Student: A tryptophan sits in a loop of our target, Killer protein, near a helix bearing both hydrophobic and positively charged side chains. The binder is a nanobody, and each chain is numbered sequentially, without an antibody scheme.

Target: MIKSFKHKGLRKFFETGSVSGIQPGHKQKLRIRLIALDTATCIEDMNTPGWRLHSLKGDRQGLWAIDVNRNWRIVFEFKDGNAYIVDYEDYH

Starting binder: QLQLVESGGGLVQAGGSMRLSCAASGSISRYPVGWHRQAPGKQRELVAAILLEYTYYDDSVKGRFTISRDNTKNTVYLQMNSLKVEDTAVYYCARGGDSSTSSDYWGQGTQVTVSS

In silico complex, binder last:
Amino acid sequence: MIKSFKHKGLRKFFETGSVSGIQPGHKQKLRIRLIALDTATCIEDMNTPGWRLHSLKGDRQGLWAIDVNRNWRIVFEFKDGNAYIVDYEDYH
Amino acid sequence: QLQLVESGGGLVQAGGSMRLSCAASGSISRYPVGWHRQAPGKQRELVAAILLEYTYYDDSVKGRFTISRDNTKNTVYLQMNSLKVEDTAVYYCARGGDSSTSSDYWGQGTQVTVSS
Repeated sequence: MIKSFKHKGLRKFFETGSVSGIQPGHKQKLRIRLIALDTATCIEDMNTPGWRLHSLKGDRQGLWAIDVNRNWRIVFEFKDGNAYIVDYEDYH
Repeated sequence: QLQLVESGGGLVQAGGSMRLSCAASGSISRYPVGWHRQAPGKQRELVAAILLEYTYYDDSVKGRFTISRDNTKNTVYLQMNSLKVEDTAVYYCARGGDSSTSSDYWGQGTQVTVSS
């Protein structure tokens, strides 16, 4: 389950469907990725082809990322079947 | 290379039912597959999606539409019940791309027309 968000616009989108705090063109991709994250029981459930699941390094060690597109990603902590501090960022 | 072919569309009266099929030329079992629709003059919208055991439905179709998948046939279905005139659109099947830089795969679409 998703237990917390860092990104407030992404939280609002997940809870209400409002696109005011996200890139409107990402709506469909974000919906599917967030549903998968909310229902995942292990990190391998996020290992969908094309999402490029990977762990982050350095200052962000302990976090995971999946791609939304070539420029944007979802970042999260995953522990015991739960997702925390779910964030959404431009990372090029 | 992956090809998606939609079928099952046509004309139906309001209150009726229809089942769409999306046959894939390759594996879909680990990929998100969605049904999208585009009415004249509107933007294409995601209607339903399936990934593994997880399903999504747009609020406008929730309780009326059911997405399902048969991995042995590489086919995804959309069962549409209690159809309304506003469900009239071209319906497209789409599978998530193989990488973050590749496009999704799209079918050519099937027309659904709901008459009052």

How do we judge mutations in the binder?

Tutor: Each candidate is built on the best design so far, the reference, and compared with it. All structures and binding changes are computed predictions, unconfirmed by experiment.

Student: Does the Tyr31Phe + Leu52Phe + Thr101Ala candidate hold the target more tightly?

Tutor: Seemingly not; its predicted grip loosens. In the reference, Tyr31 in CDR1 rests on the target's Pro49 and Thr101 in CDR3 on its Arg70, while Leu52 in CDR2 has no steady partner. The candidate cannot be placed reliably, so the cause is unclear.

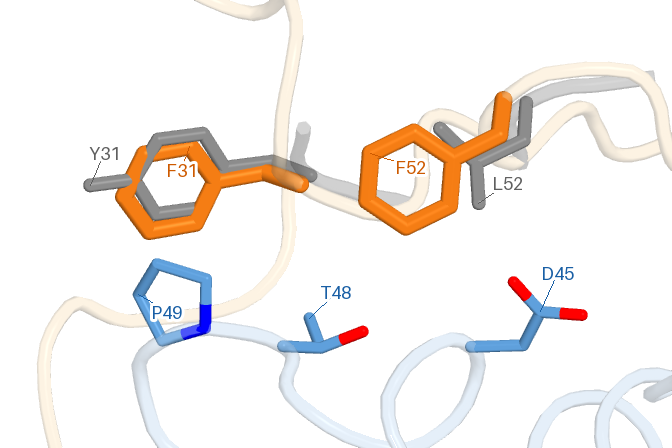
Tyr31Phe and Leu52Phe, with old side chains gray, new ones orange, and target Asp45, Thr48 and Pro49 blue. These views use one predicted model apiece and draw its polar contacts as dashes; the description keeps to bonds found in a majority of the models.

Student: Would you expect Gly97Pro to destabilise the complex?

Tutor: Yes, it is predicted to. Gly97 in CDR3 only grazes target Pro49 and Gly50, and with proline no dependable binding arrangement emerges. Proline restricts the backbone, which may not suit the loop in this setting.

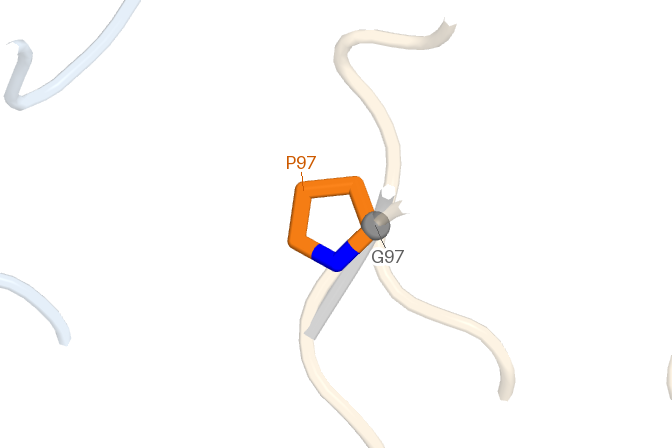
Gly97Pro, with no target residue near enough to draw.

Student: Would Tyr31Phe + Leu51Phe + Ser100Arg disrupt binding?

Tutor: Yes, predicted binding is badly disrupted. In the reference, Tyr31 meets target Pro49, and Leu51 in CDR2 lies against that target tryptophan, Trp51. Ser100 in CDR3 hydrogen-bonds to target Asp67 and, backbone to backbone, to Gly50 and Arg70. Larger side chains may crowd these spots, but the candidate's placement is too uncertain to tell.

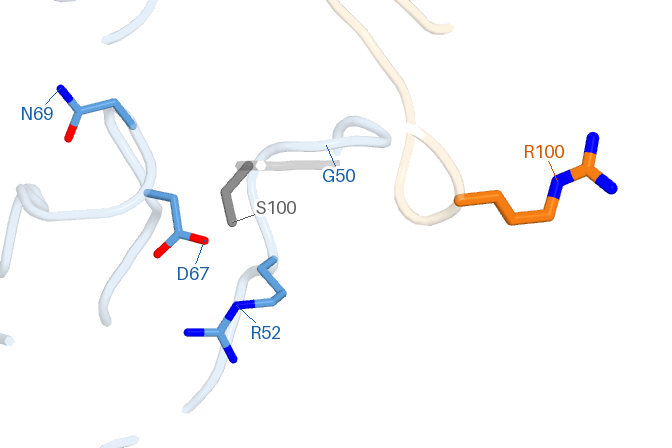
Ser100Arg, overlaid on the reference pose, with target Gly50, Arg52, Asp67 and Asn69.

Student: Does Tyr54Ile give a tighter hold?

Tutor: Seemingly yes; the modelled grip tightens, and this becomes the reference. Tyrosine at this CDR2 position touches target Thr39, whereas isoleucine also reaches Ala36. A compact, branched hydrophobic side chain probably fits that helix face better than a broad ring.

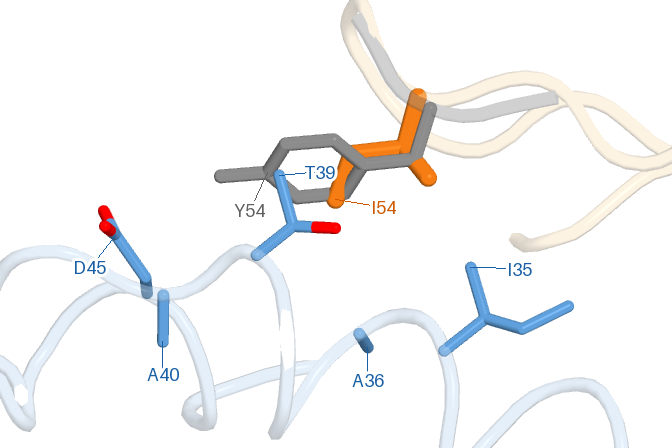
Tyr54Ile beside target Ile35, Ala36 and Thr39.

Student: Would Arg30Asn + Ser100Tyr destabilise the complex?

Tutor: Yes, computed stability falls. In CDR1, Asn30 still touches target Pro49 but lacks arginine's hydrogen bond to the Asn47 backbone. Tyr100 lies against target Arg52, Asp67 and Arg70 and keeps the backbone bond to Arg70, but loses serine's bonds to Asp67 and Gly50. The ring's packing may not repay the lost hydrogen bonds.

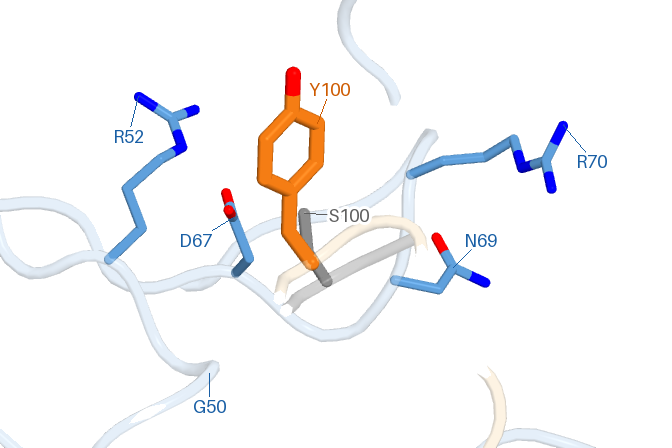
Ser100Tyr among target Arg52, Asp67, Asn69 and Arg70.

Student: Would Tyr31Gly disrupt binding?

Tutor: Yes, severely, according to the prediction. Glycine removes the ring that rests on target Pro49, and the binder has no convincing placement. Aromatic rings stack well on proline, so lost packing is a plausible cause, perhaps alongside a floppier CDR1.

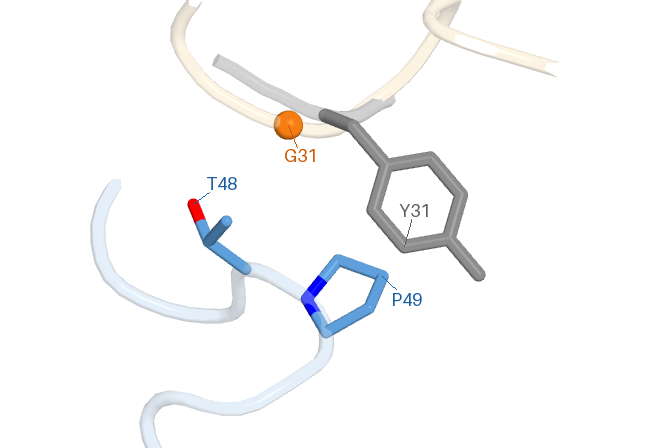
Tyr31Gly near target Thr48 and Pro49.

Student: Does Gly97Gln + Asp98His + Asp104His hold on more tightly?

Tutor: Seemingly not; the predicted grip is far looser. In the reference's CDR3, Asp98 forms a backbone hydrogen bond with target Gly50, Gly97 brushes the same loop, and Asp104 grazes target Lys29. Removing negative charges near a basic surface could hurt, though there is no trustworthy structure to check.

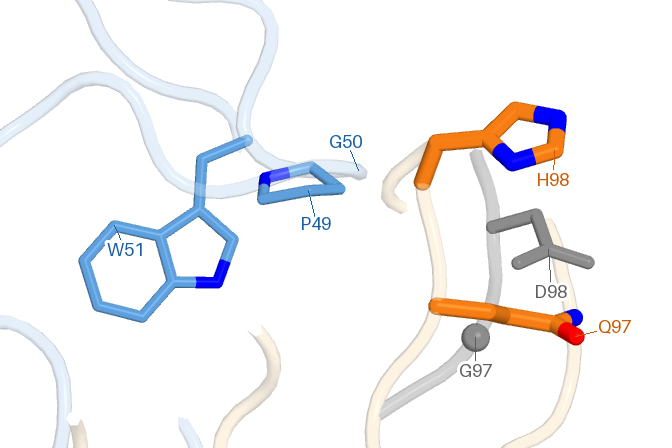
Asp98His and Gly97Gln, overlaid on the reference pose, with target Pro49, Gly50 and Trp51.

Student: Would you expect Ile54His + Ser99Leu + Ser100Thr to destabilise the complex?

Tutor: Yes, a large destabilisation is predicted. The mutations replace Ile54, which sits on the target helix, Ser99, which skims target Gly50, and Ser100, which bonds to target Asp67. The resulting arrangement is uncertain, and the effects cannot be separated.

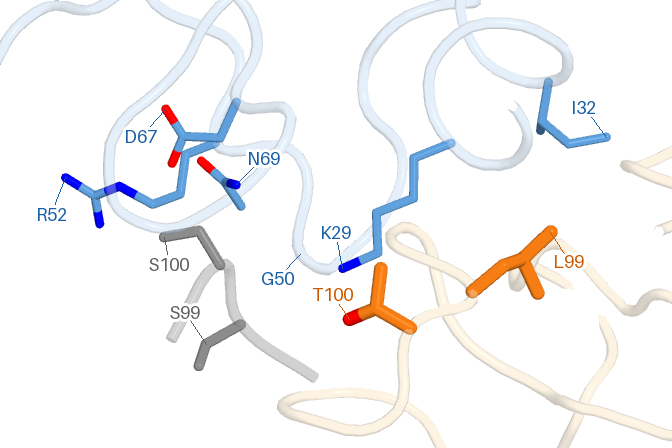
Ser100Thr and Ser99Leu, overlaid on the reference pose, with target Gly50, Arg52, Asp67 and Asn69.

Student: Would Gly96Glu + Ser102Glu disrupt binding?

Tutor: No, predicted binding is greatly enhanced, and both mutations join the reference. Neither CDR3 position has a steady contact beforehand. Glu96 now forms a salt bridge with target Arg33, hydrogen-bonds to Trp51 and leans on Lys29. The binder's Asp104 also gains a salt bridge to Lys29, and its Pro32 meets Trp51. A carboxylate suits both arginine's charge and tryptophan's ring NH. Glu102 still has no partner, but a contribution from it cannot be excluded.

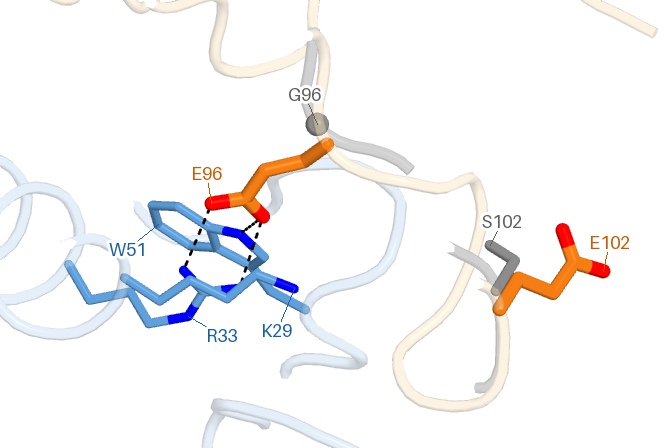
Gly96Glu + Ser102Glu with target Lys29, Arg33 and Trp51.

Student: Does Arg30Val + Tyr31Glu tighten the hold?

Tutor: Seemingly not; the computed grip loosens sharply. Val30 stays against target Pro49, but Glu31 loses tyrosine's contact there. The binder shifts, parting its Leu46, Tyr56 and Glu96 from target Gln28, Arg31 and Lys29, respectively. As with Tyr31Gly, this suggests that the tyrosine helps seat the binder.

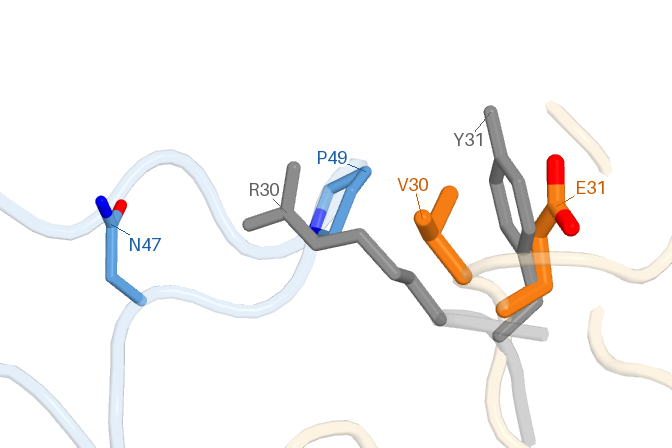
Arg30Val + Tyr31Glu beside target Asn47 and Pro49.

Student: Would Ile54Trp + Ser99Met destabilise the complex?

Tutor: Yes, modelled stability drops. In the current reference, Ile54 touches target Ile35, Ala36 and Thr39; Trp54 misses Ile35. Met99, like serine, only skims target Gly50. The binder's Leu46 picks up target Ile32, while its Glu96 leaves Lys29. The bulky ring may fit the helix less well, though methionine could share the blame.

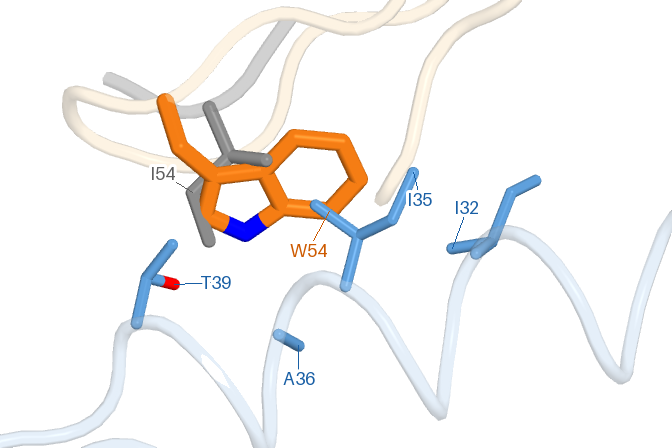
Ile54Trp with target Ile32, Ile35, Ala36 and Thr39.

Student: Would Pro32Val + Leu52Lys + Gly97Pro disrupt binding?

Tutor: No, predicted binding improves, and all three are carried forward. In CDR1, Val32 trades proline's contacts with target Thr48 and Trp51 for hydrophobic packing against target Ile32. Lys52 just reaches target Asp45, and Pro97 brushes target Lys29, Pro49 and Gly50. The binder's Asp98 regains its backbone bond to Gly50, though Glu96 slips off Lys29. Gly97Pro fares worse alone in the starting binder, so either its effect depends on its neighbours or the other mutations outweigh it.

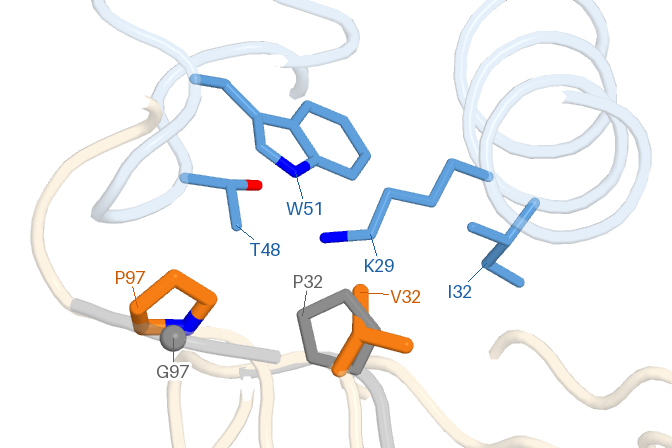
Pro32Val and Gly97Pro with target Lys29, Ile32, Thr48 and Trp51.

Student: Does Glu96His + Thr101Trp hold the target more tightly?

Tutor: Seemingly not; its predicted grip is much weaker. His96 loses the links to target Arg33 and Trp51, and Trp101 lies on target Arg52 instead of Arg70. The binder's Asp98 takes over the Arg33 salt bridge but gives up Gly50, and its Ser100 lets go of Asp67. The disturbance appears to spread along CDR3.

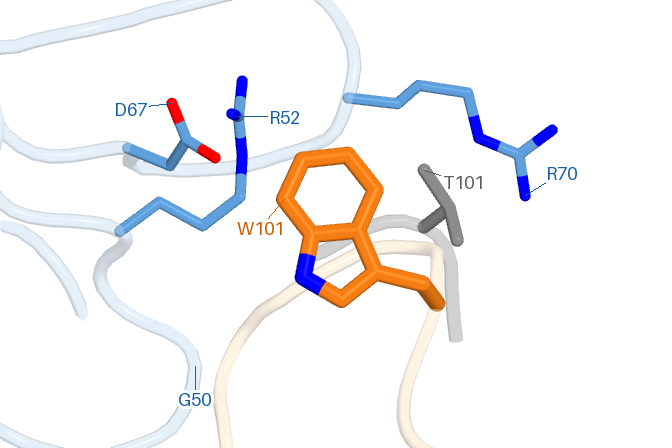
Thr101Trp near target Gly50, Arg52, Asp67 and Arg70.

Student: Would you expect Arg30His to destabilise the complex?

Tutor: No, predicted stability stays about the same, and the reference keeps arginine. Histidine preserves the packing against target Pro49 without the hydrogen bond to Asn47, so that bond seems dispensable. This hints that the earlier losses involving position 30 owe more to the accompanying mutations.

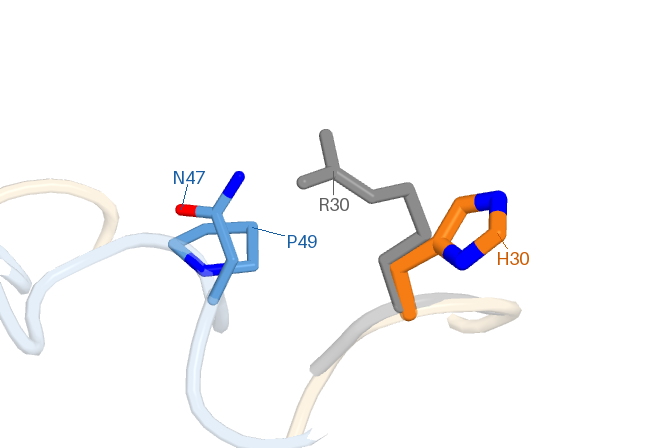
Arg30His beside target Asn47 and Pro49.

Student: Would Ile54Leu disrupt binding?

Tutor: No, modelled binding looks undisturbed, and Ile54 stays. Leucine covers the same target residues, Ile35, Ala36 and Thr39, while the binder's Ala49 and Tyr56 pick up target Ile32. Either aliphatic shape appears to suit this patch.

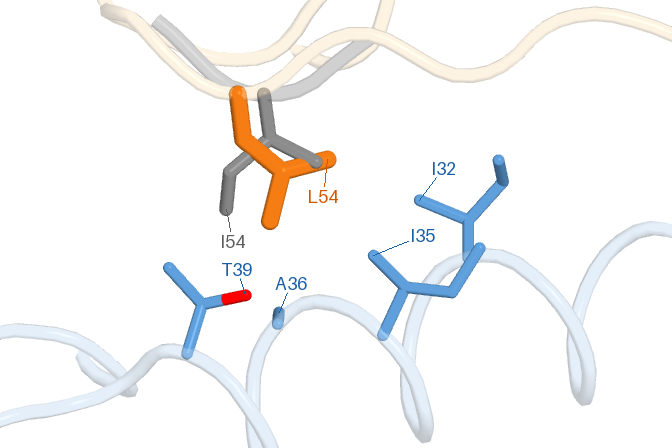
Ile54Leu with target Ile32, Ile35, Ala36 and Thr39.

Student: Does Ile54Gln + Ser99Thr give a tighter hold?

Tutor: Seemingly not; the computed grip loosens. Gln54 keeps target Thr39 but loses Ile35 and Ala36, and Thr99 still only skims target Gly50. The binder's Ala49 and Tyr56 again reach target Ile32. A polar amide is probably a poor match for this largely hydrophobic patch, though the two mutations are not separated.

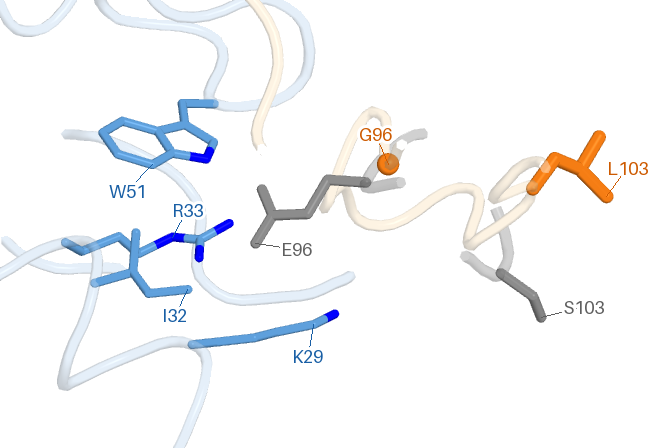
Glu96Gly + Ser103Leu with target Lys29, Ile32, Arg33 and Trp51.

Student: Going back one candidate, to the one just before that pair and built on the same reference, would Glu96Gly + Ser103Leu destabilise the complex?

Tutor: Yes, predicted stability falls steeply. Glycine cannot reach target Arg33 or Trp51, and position 103 has no steady contact either way. The binder's Asp98 again swaps Gly50 for Arg33, Ser100 loses its bond to target Asp67, and Ile54 leaves target Thr39. Glu102 is still present, which strengthens the case for Glu96, although that position never changes alone.

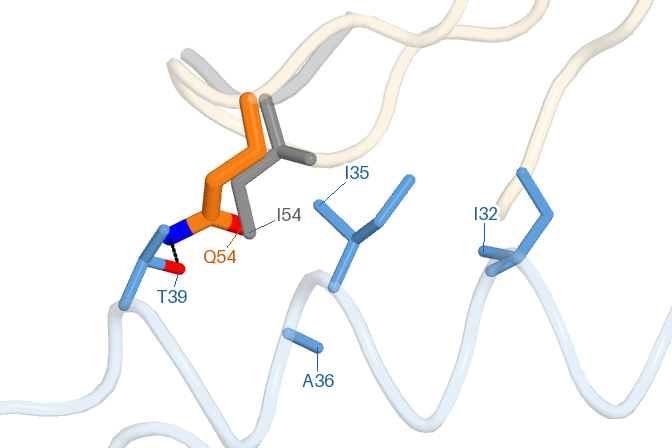
Ile54Gln with target Ile32, Ile35, Ala36 and Thr39.

Student: Would Lys52Tyr disrupt binding?

Tutor: Yes, binding is predicted to weaken. Tyrosine replaces lysine's glancing contact with target Asp45 by a hydrogen bond to the Asn47 backbone. The binder's Ala49 and Tyr56 gain target Ile32, and its Glu96 bridges to Lys29. These added contacts do not explain the loss.

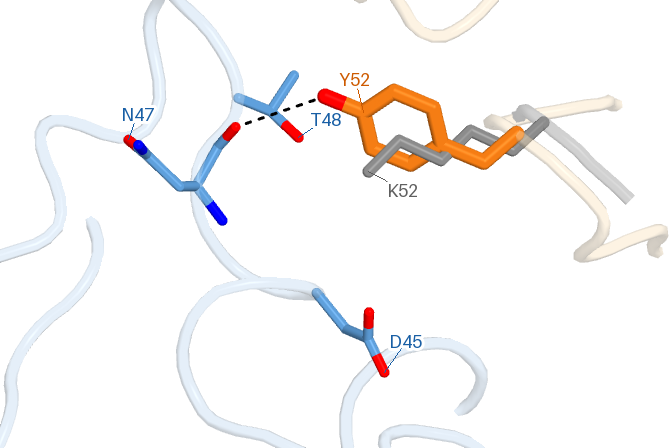
Lys52Tyr near target Asp45, Asn47 and Thr48.

Student: Which design comes out best?

Tutor: The one carrying Pro32Val + Leu52Lys + Tyr54Ile + Gly96Glu + Gly97Pro + Ser102Glu. Its predicted binding is far better than the starting binder's, and its interface is modelled with confidence.

Final binder: QLQLVESGGGLVQAGGSMRLSCAASGSISRYVVGWHRQAPGKQRELVAAILKEITYYDDSVKGRFTISRDNTKNTVYLQMNSLKVEDTAVYYCAREPDSSTESDYWGQGTQVTVSS

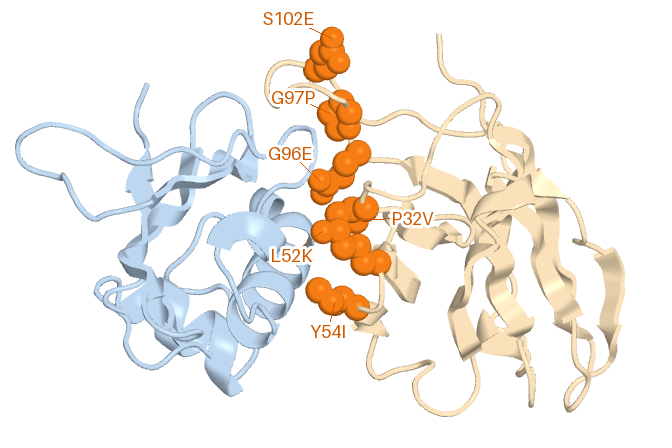
The whole final complex, with the target pale blue, the binder pale orange and the mutated side chains as orange spheres.

Student: What does this target want from a binder?

Tutor: The predictions favor acidic side chains facing the basic part of its helix: Glu96 joining target Arg33 and Trp51, and Asp104 pairing with target Lys29. Along that helix they favor hydrophobic cover, with isoleucine or leucine at binder position 54 over Ile35, Ala36 and Thr39, accompanied by the binder's Val32 and Tyr56. They also favor keeping Tyr31 on target Pro49, Leu51 on target Trp51, and the small Ser100 bonded to target Asp67 and Arg70.

Binder position 30 tolerates histidine, but the predictions argue against stripping the ring from 31 or swapping Lys52 for tyrosine. Less directly, through combined mutations, they also discourage removing the acid at 96, enlarging 100, and putting bulky or polar side chains at 54.